The target is a YdhG-like domain-containing protein from Actinomycetes.

Target sequence: MAQNPTVEEFLATLDHPRADDVRRLRAAIMASNADLTEHVKWKAPSFCARGVDRVTFRLFPEDHLQLVFHRGAKPQETAGFAFGDDTGLLRWADTDRAVLTLGDSADVAAKQDAIVALVERWVRV

Starting nanobody, numbered sequentially along the chain: QLQLVESGGGLVQAGGSMRLSCAASRNIVNYIVGWHRQAPGKQRELVAKIYYDYAYYADSVKGRFTISRDNTKNTVYLQMNSLKVEDTAVYYCAAMSPQTGETYWGQGTQVTVSS

Predicted starting complex, target first:
């Protein structure tokens, strides 16, 4: 039976100029103080909390390296929803959807600890 | 089934050191492996976990505890230094599949820190 690749399998064959940055950031996020699982969605690694996609890489088109912070595909009630981003790394596209854009490898390395902490807080709300 | 067996627990004086080991029945390279602890009357809490070269530590143990792994022995270690009475707990090893969230637990090892 053909199946969607695991994140490990996807990364092993990923043809992307930023693939090493994706691998490092993925492993750091999965090692965080969050009970995350991972799977491939829309040709990118996606991190799930309690069965819901919450943080998803955006790697295409071209050479994008972004993380999309969201609350899954199903609309959620936003009344009273609030999230404080002390890092300034998130660009908000909606009340409960934001994008974090990364530059070169030095930028990824500089922001890694902040991103991991942000993910830990994000998946709880 | 993946089986995990903890060892290395026991009695130690405050300020002392102890190393716990978690031996797995098979290769655990692709698992997120962690140590949790449960003190009497408290909920089980994550102490540390490791995935590839990345580790997380709870604030209460950061700087004092170190998690490491030896993949050739299918073993994960928790080095505990500068132990405090508050570190007294049963310590459990856990391995979680990053893909499914399925978690395998050891039976635990008692760590008792005396003043």
């Amino acid at each position: 039976m053909a199946q969607n690749p695991t994140v490990e399998e996807f990364l092993a064959t990923l043809d992307h100029p930023r693939a090493d940055d994706v691998r490092r950031l993925r492993a750091a996020i999965m090692a965080s103080n969050a009970d995350l699982t991972e799977h491939v969605k829309w040709k990118a690694p996606s991190f799930c909390a309690r069965g819901v996609d919450r943080v998803t890489f955006r790697l295409f088109p071209e050479d994008h390296l972004q993380l999309v912070f969201h609350r899954g595909a199903k609309p959620q009630e936003t009344a009273g929803f609030a999230f404080g981003d002390d890092t300034g790394l998130l660009r908000w596209a909606d009340t409960d959807r934001a994008v974090l854009t990364l530059g070169d490898s030095a930028d990824v390395a500089a922001k890694q600890d902040a991103i991991v902490a942000l993910v830990e807080r994000w998946v709880r709300v | 089934q993946l089986q995990l067996v903890e060892s290395g627990g026991g009695l130690v004086q405050a300020g002392g050191s102890m190393r716990l080991s978690c031996a797995a029945s098979r290769n655990i390279v692709n698992y997120i492996v962690g140590w949790h602890r449960q003190a009497p009357g408290k909920q089980r809490e994550l102490v540390a976990k490791i995935y590839y070269d990345y580790a997380y530590y709870a604030d209460s143990v950061k700087g004092r505890f170190t998690i490491s792994r030896d993949n050739t022995k299918n073993t994960v270690y928790l080095q505990m230094n500068s132990l405090k009475v508050e570190d007294t707990a049963v310590y459990y090893c856990a391995a979680m599949s990053p893909q499914t969230g399925e978690t395998y637990w050891g039976q635990g090892t008692q760590v008792t820190v005396s003043s």

Every structure and every effect on binding described here comes from a computer prediction of the interface, and none has been measured.

The first trial puts histidine in place of Tyr56, a CDR2 residue that lies against the target's Asn33 and hydrogen-bonds to it. With histidine there, the binder is predicted to underperform the starting design, which remains the template for further changes. The variant has no reliable placement, but the smaller ring may cover this target loop less well.

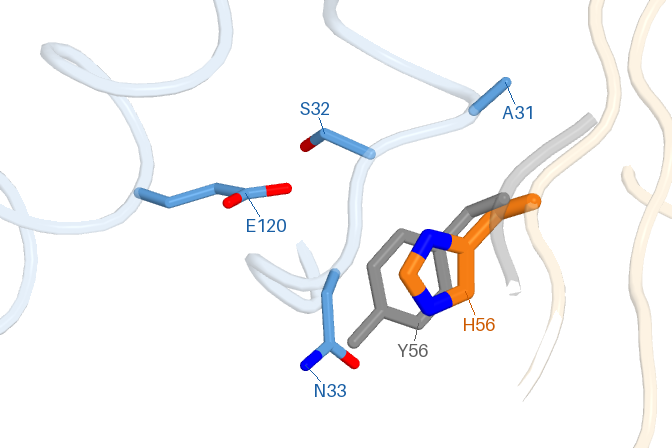
Histidine (orange) in place of binder Tyr56 (gray), with target Ala31, Ser32 and Asn33 in blue. Dashes in these pictures mark polar contacts in a single prediction; only those that persist from model to model count as bonds in the text.

The next trial combines serine in place of Asn30, which grazes target Glu8 from CDR1, with asparagine in place of Tyr56, the partner of target Asn33. For this pair, predicted binding gets worse. The binder's position is uncertain, and this trial alone cannot separate the two changes.

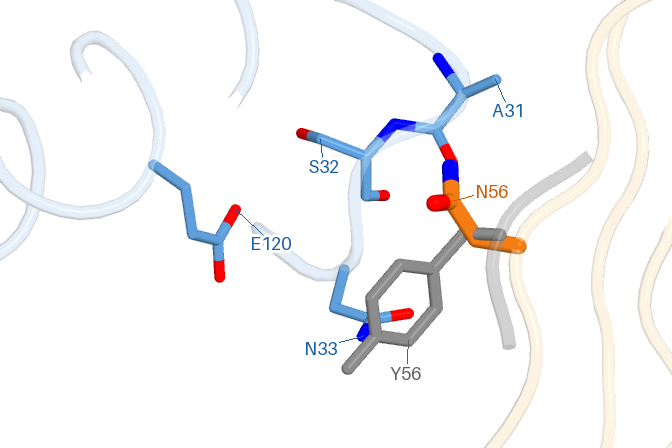
Asparagine in place of binder Tyr56, near target Ser32 and Asn33.

Asparagine in place of Tyr56 then comes alone, again removing the ring beside target Asn33. This variant is predicted to bind worse than the template. No dependable pose emerges, but the change is enough for a loss without Ser30, suggesting that a small polar group cannot stand in for the ring.

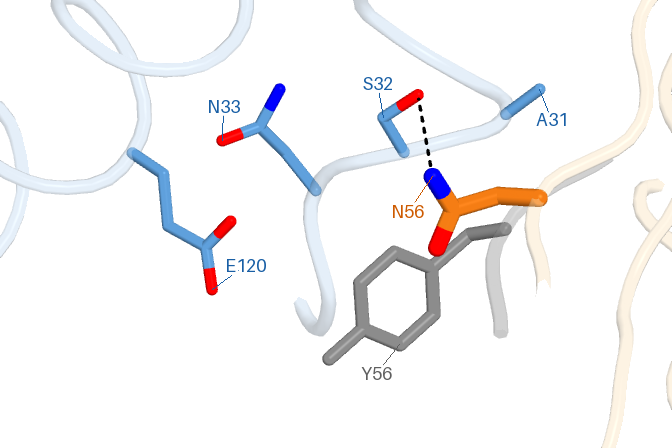
Asparagine in place of binder Tyr56, with target Ala31, Ser32 and Asn33.

Also in CDR2, glutamine goes in place of Lys49, which rests on target Ala31 and Ser32 and hydrogen-bonds to the Ser32 backbone. With glutamine, the binder is predicted to fall far below the template. Its contacts cannot be trusted, though a likely explanation is that lysine's length and charge suit the backbone carbonyls exposed where a target helix ends.

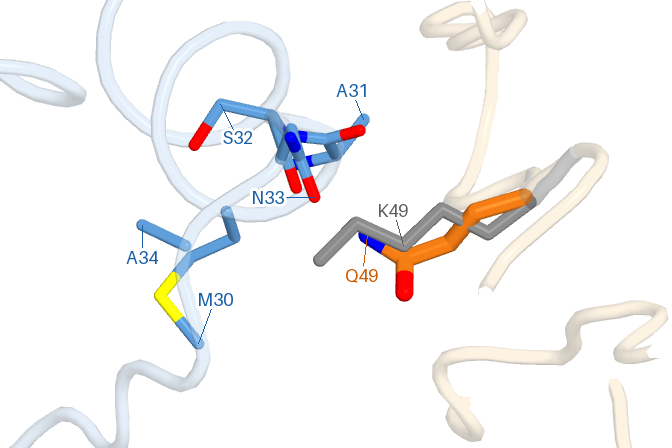
Glutamine in place of binder Lys49, overlaid on the template's pose near target Ala31, Ser32 and Ala34.

Next is tryptophan in place of Tyr54, whose ring lies along that helix over target Arg24, Ala27 and Ala28. Here modelled binding gets much worse, and the complex is poorly defined. The alanines offer a shallow surface for a ring, and the larger indole may not fit it without displacing the rest of CDR2.

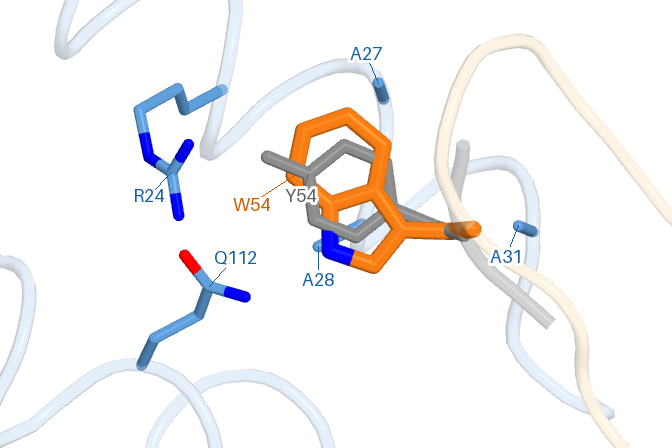
Tryptophan in place of binder Tyr54, near target Arg24, Ala27 and Ala28.

Lysine in place of Tyr51 alters a CDR2 residue that covers target Arg26, Ala27, Met30 and Ala31 and hydrogen-bonds to Arg26. The lysine variant is expected to bind far worse. It finds no convincing position, plausibly because a largely nonpolar patch loses its cover while a positive charge arrives beside an arginine.

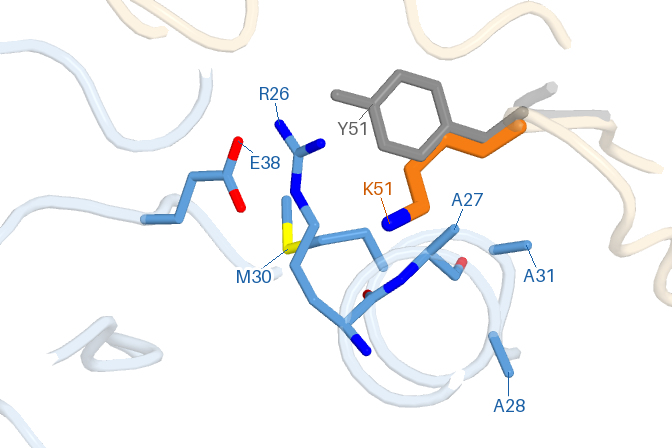
Lysine in place of binder Tyr51, overlaid on the template's pose near target Arg26, Ala27 and Met30.

The following trial has phenylalanine in place of Tyr52 and alanine in place of Pro98. Tyr52 hydrogen-bonds to target Glu8, while Pro98, in CDR3, sits against target Glu38 and shares a backbone-to-backbone hydrogen bond with it. With both changes, the binder is computed to trail the template by a wide margin. There is no firm pose to inspect; the missing hydroxyl, a looser CDR3 or both could be responsible.

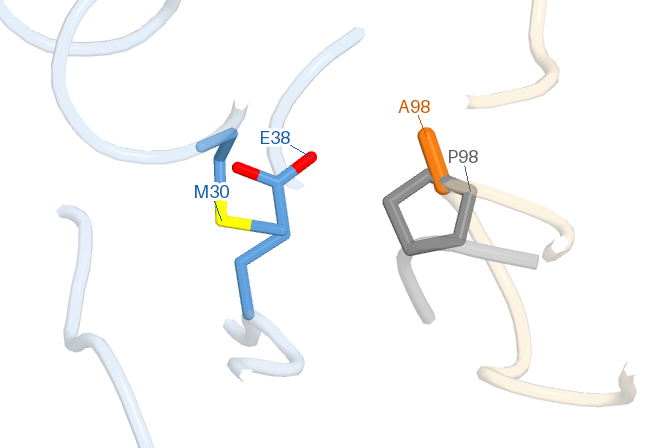
Alanine in place of binder Pro98, overlaid on the template's pose near target Met30 and Glu38.

Asparagine in place of Tyr51 is paired with threonine in place of Pro98, changing both the ring over target Met30 and the proline against target Glu38. Predicted binding drops sharply, and the docking is unresolved. Lost nonpolar contact is a reasonable guess, although neither change can be blamed individually.

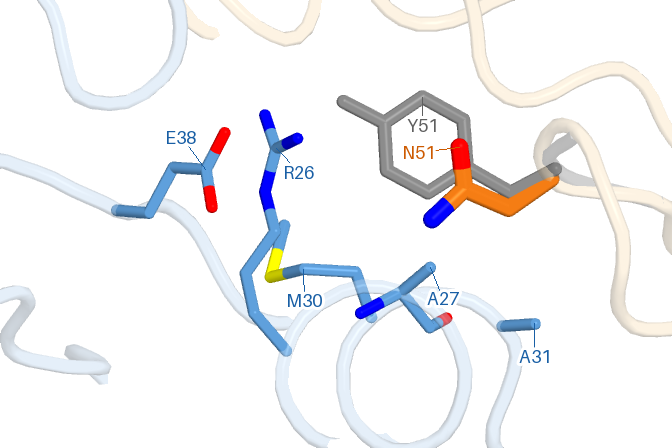
Asparagine in place of binder Tyr51, overlaid on the template's pose near target Arg26, Met30 and Ala31.

Farther along CDR3 come serine in place of Thr100 and valine in place of Gly101, where both original residues only brush target Thr37. This variant is expected to bind much worse. It cannot be placed reliably, and such light contacts do not explain the loss. Perhaps the loop needs a backbone turn that glycine allows and valine resists.

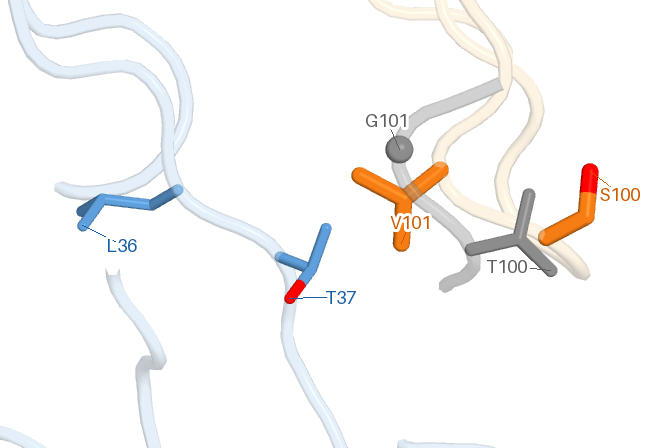
Serine and valine in place of binder Thr100 and Gly101, overlaid on the template's pose near target Leu36 and Thr37.

In CDR1, serine in place of Asn30 is now combined with methionine in place of Val33. Asn30 skims target Glu8, and Val33 has no persistent contact with the target. With these changes, the binder is predicted to outperform the template, and both are carried forward. Neither new residue touches the target steadily, so the contacts leave the gain unexplained. An effect on the binder's own packing or loop shape is possible, but neither change is tested alone.

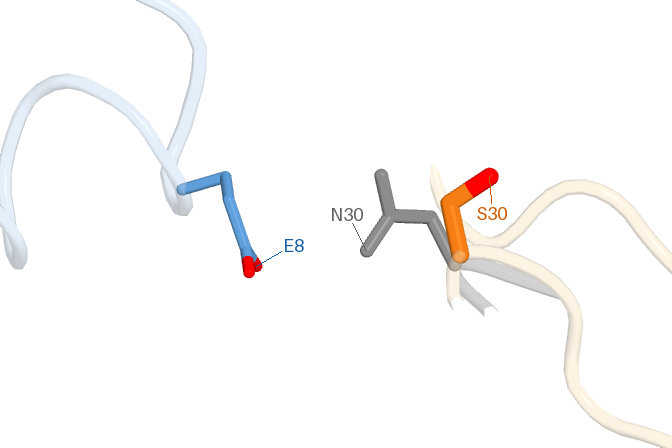
Serine in place of binder Asn30, with target Glu8.

On this template, tyrosine goes in place of Gln99, a CDR3 residue that leans on target Thr6. Computed binding gets far worse. The tyrosine still meets Thr6, and binder Tyr51 even gains a hydrogen bond to target Glu38, so the contacts offer no clear cause. A rigid, bulky ring may be harder to accommodate here than a flexible chain.

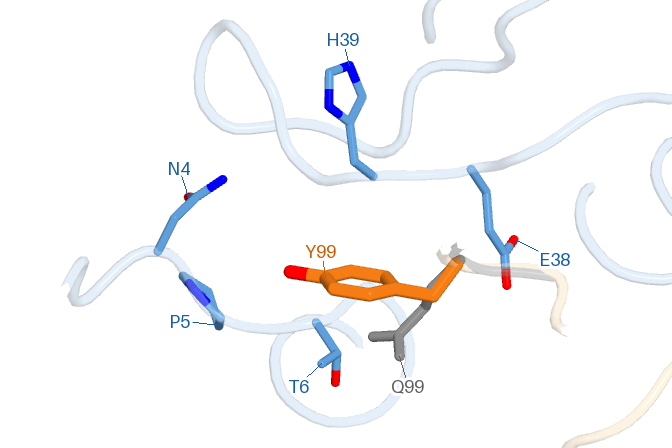
Tyrosine in place of binder Gln99, near target Pro5, Thr6 and Glu38.

Phenylalanine is then tried in place of both Lys49 and Tyr56. In this template Lys49 touches target Ala31 and hydrogen-bonds to the backbone of Ser32 and Ala34, while Tyr56 holds target Asn33. The double variant is expected to bind much worse. Its pose is indeterminate, but neither phenylalanine side chain can make those hydrogen bonds, which may account for the loss.

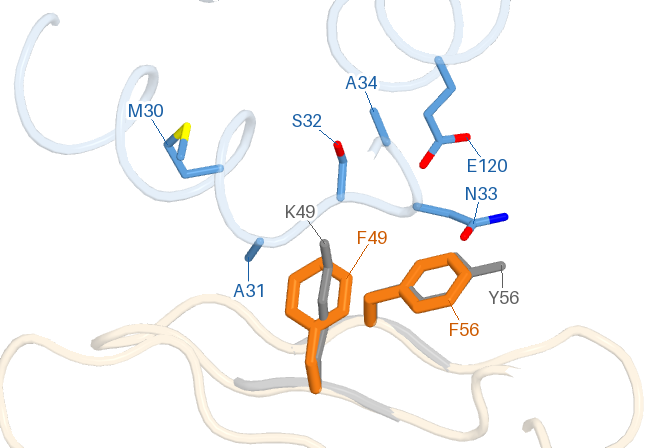
Phenylalanine in place of binder Lys49 and Tyr56, overlaid on the template's pose near target Ser32, Asn33 and Ala34.

Next comes lysine in place of Met96, a CDR3 residue in only glancing contact with target Asp35 and Leu36. With lysine there, the binder is predicted to beat the template, and the change is kept. Lys96 forms a salt bridge with Asp35 and a hydrogen bond to the Leu36 backbone. The gain probably comes from giving a chain of similar reach a charged tip that complements this acidic spot.

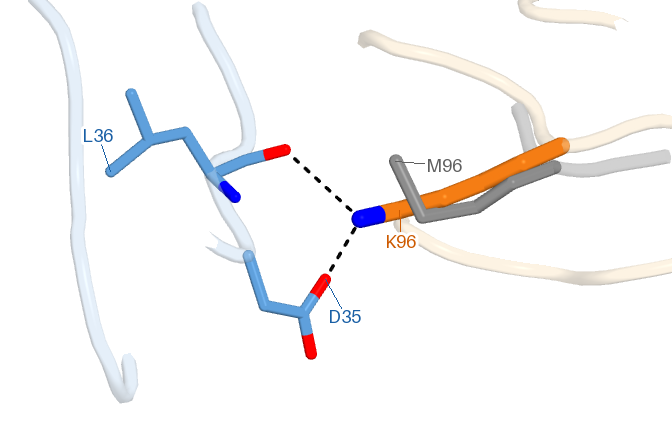
Lysine in place of binder Met96, near target Asp35 and Leu36.

Asparagine in place of Tyr56 returns on the updated template, where the tyrosine still packs against and hydrogen-bonds to target Asn33. Modelled binding gets worse. This time the contacts can be read: Asn56 keeps a hydrogen bond to Asn33, but its packing shifts to target Ser32. That suggests the ring's contact with Asn33 matters beyond the hydrogen bond.

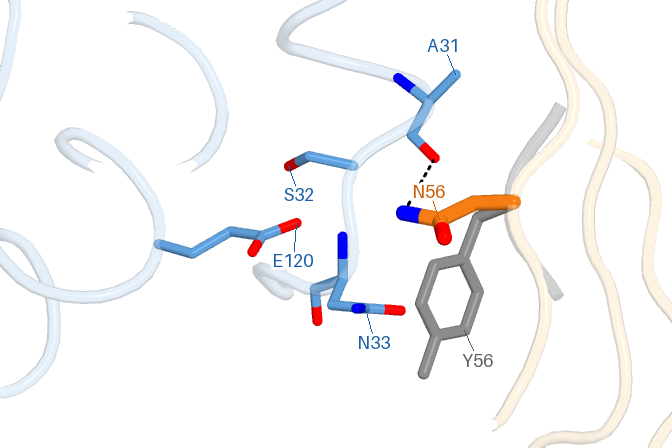
Asparagine in place of binder Tyr56, beside target Ser32 and Asn33.

Leucine in place of Tyr52 removes a ring that hydrogen-bonds to target Glu8 and by now also touches target Ala27. The leucine variant is predicted to bind worse. It keeps the Ala27 contact but cannot bond to Glu8. Elsewhere, binder Tyr51 loses its contact with Ala27 and gains a hydrogen bond to target Glu38, and binder Gln99 leaves target Thr6. Tyr52 may therefore help position its neighbors as well as supply a hydroxyl.

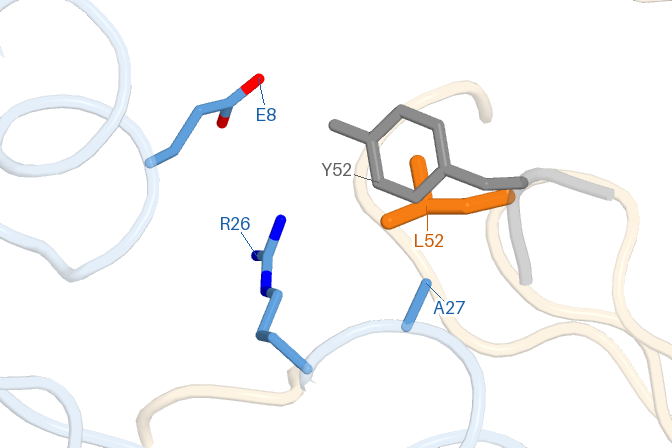
Leucine in place of binder Tyr52, near target Glu8, Arg26 and Ala27.

Another trial joins phenylalanine in place of Tyr51 with arginine in place of Gln99. Tyr51 covers the target helix and hydrogen-bonds to its Arg26, and Gln99 rests on target Thr6. With this pair, the binder is predicted to outperform the template, and both changes are carried forward. Phe51 still covers target Arg26, Ala27, Met30 and Ala31 without the hydrogen bond, and Arg99 keeps the Thr6 contact. The hydroxyl at 51 thus seems dispensable, though the contacts do not reveal which change brings the gain.

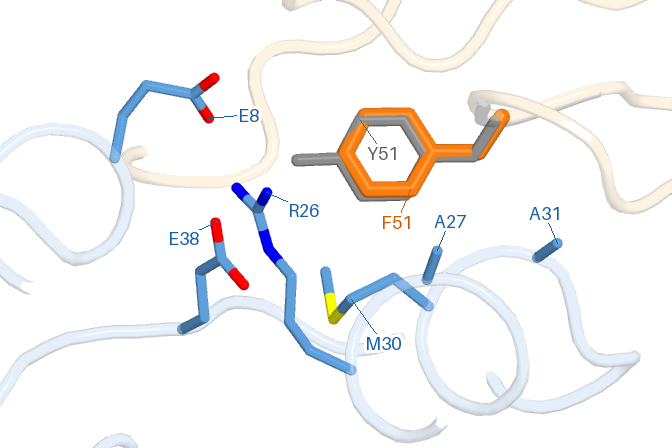
Phenylalanine in place of binder Tyr51, near target Arg26, Ala27, Met30 and Ala31.

Histidine in place of Tyr54 is then coupled with valine in place of Pro98. Tyr54 now reaches target Gln112 as well as Arg24, Ala27 and Ala28, and Pro98 still pairs with target Glu38. Predicted binding gets much worse, with no well-defined complex. A smaller, more polar ring and a less constrained loop could each contribute.

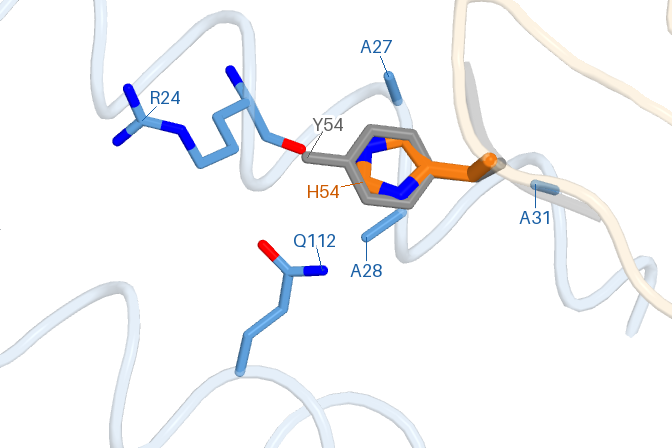
Histidine in place of binder Tyr54, near target Arg24, Ala28 and Gln112.

Threonine in place of Phe51 and asparagine in place of Tyr54 exchange two rings that together span the target helix from Arg24 to Ala31. This variant is expected to bind far worse. Its orientation is unsettled, and the short polar side chains presumably leave much of the helix face uncovered.

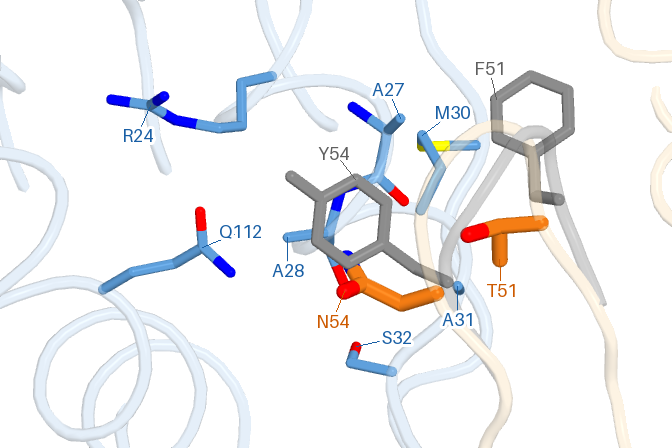
Threonine and asparagine in place of binder Phe51 and Tyr54, overlaid on the template's pose near target Arg24, Ala27 and Met30.

Lysine in place of Tyr54 comes with aspartate in place of Tyr56, replacing the rings over target Ala27 and Ala28 and against target Asn33. With these changes, the binder is computed to fall far short of the template. No trustworthy contacts emerge, but charged groups are probably costly to bury where the rings lay, and the lysine may also be repelled by target Arg24.

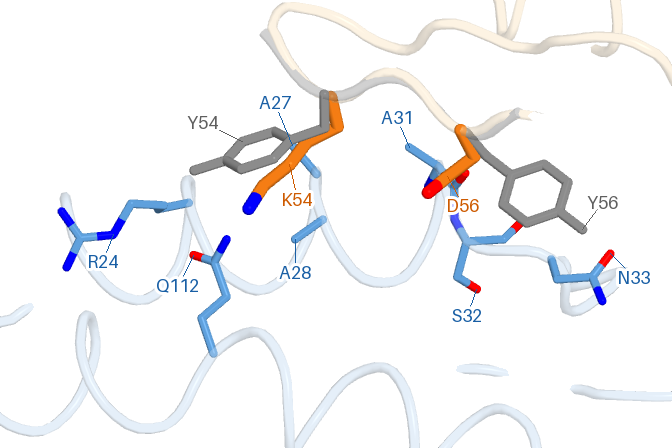
Lysine and aspartate in place of binder Tyr54 and Tyr56, overlaid on the template's pose near target Arg24, Ala28 and Asn33.

The best design of the series carries Ser30, Met33, Phe51, Lys96 and Arg99. It is predicted to bind far better than the starting nanobody, and its interface is modelled with confidence.

Its sequence is: QLQLVESGGGLVQAGGSMRLSCAASRNIVSYIMGWHRQAPGKQRELVAKIFYDYAYYADSVKGRFTISRDNTKNTVYLQMNSLKVEDTAVYYCAAKSPRTGETYWGQGTQVTVSS

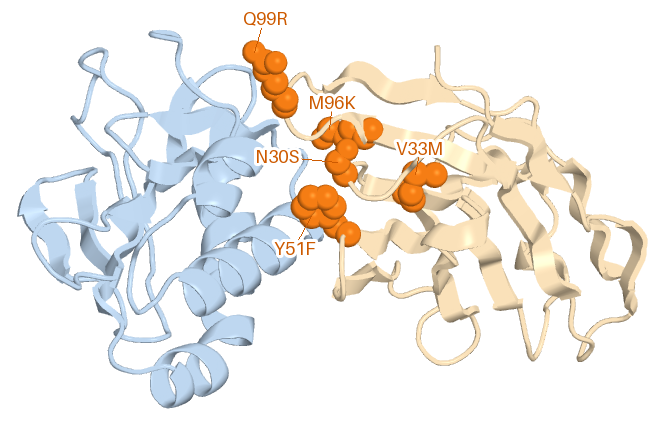
The whole final complex, with the target in pale blue, the binder in pale orange and the side chains that differ from the start as orange spheres.

Against this target, the predictions favor aromatic cover of the helix face from Arg24 to Ala31, with polar contacts around it. On the binder, position 51 takes phenylalanine or tyrosine over target Ala27 and Met30, and binder Ile32 also rests on that methionine. Tyrosine fares best among the residues tried at 52, 54 and 56, where it respectively bonds to target Glu8, lies along the helix and holds target Asn33. Lysine is favored at 49, for the target backbone at Ser32 and Ala34, and at 96, for target Asp35 and Leu36. In CDR3 the predictions also favor a flexible glutamine or arginine at 99 and keeping Pro98 against target Glu38, along with Thr100 and Gly101. The evidence for those three, as for Ser30 and Met33 in CDR1, comes only from paired changes.

The predictions argue against small polar or charged residues in place of the CDR2 rings, and against leucine at 52 or glutamine at 49. They also disfavor added bulk in the form of tryptophan at 54 or tyrosine at 99.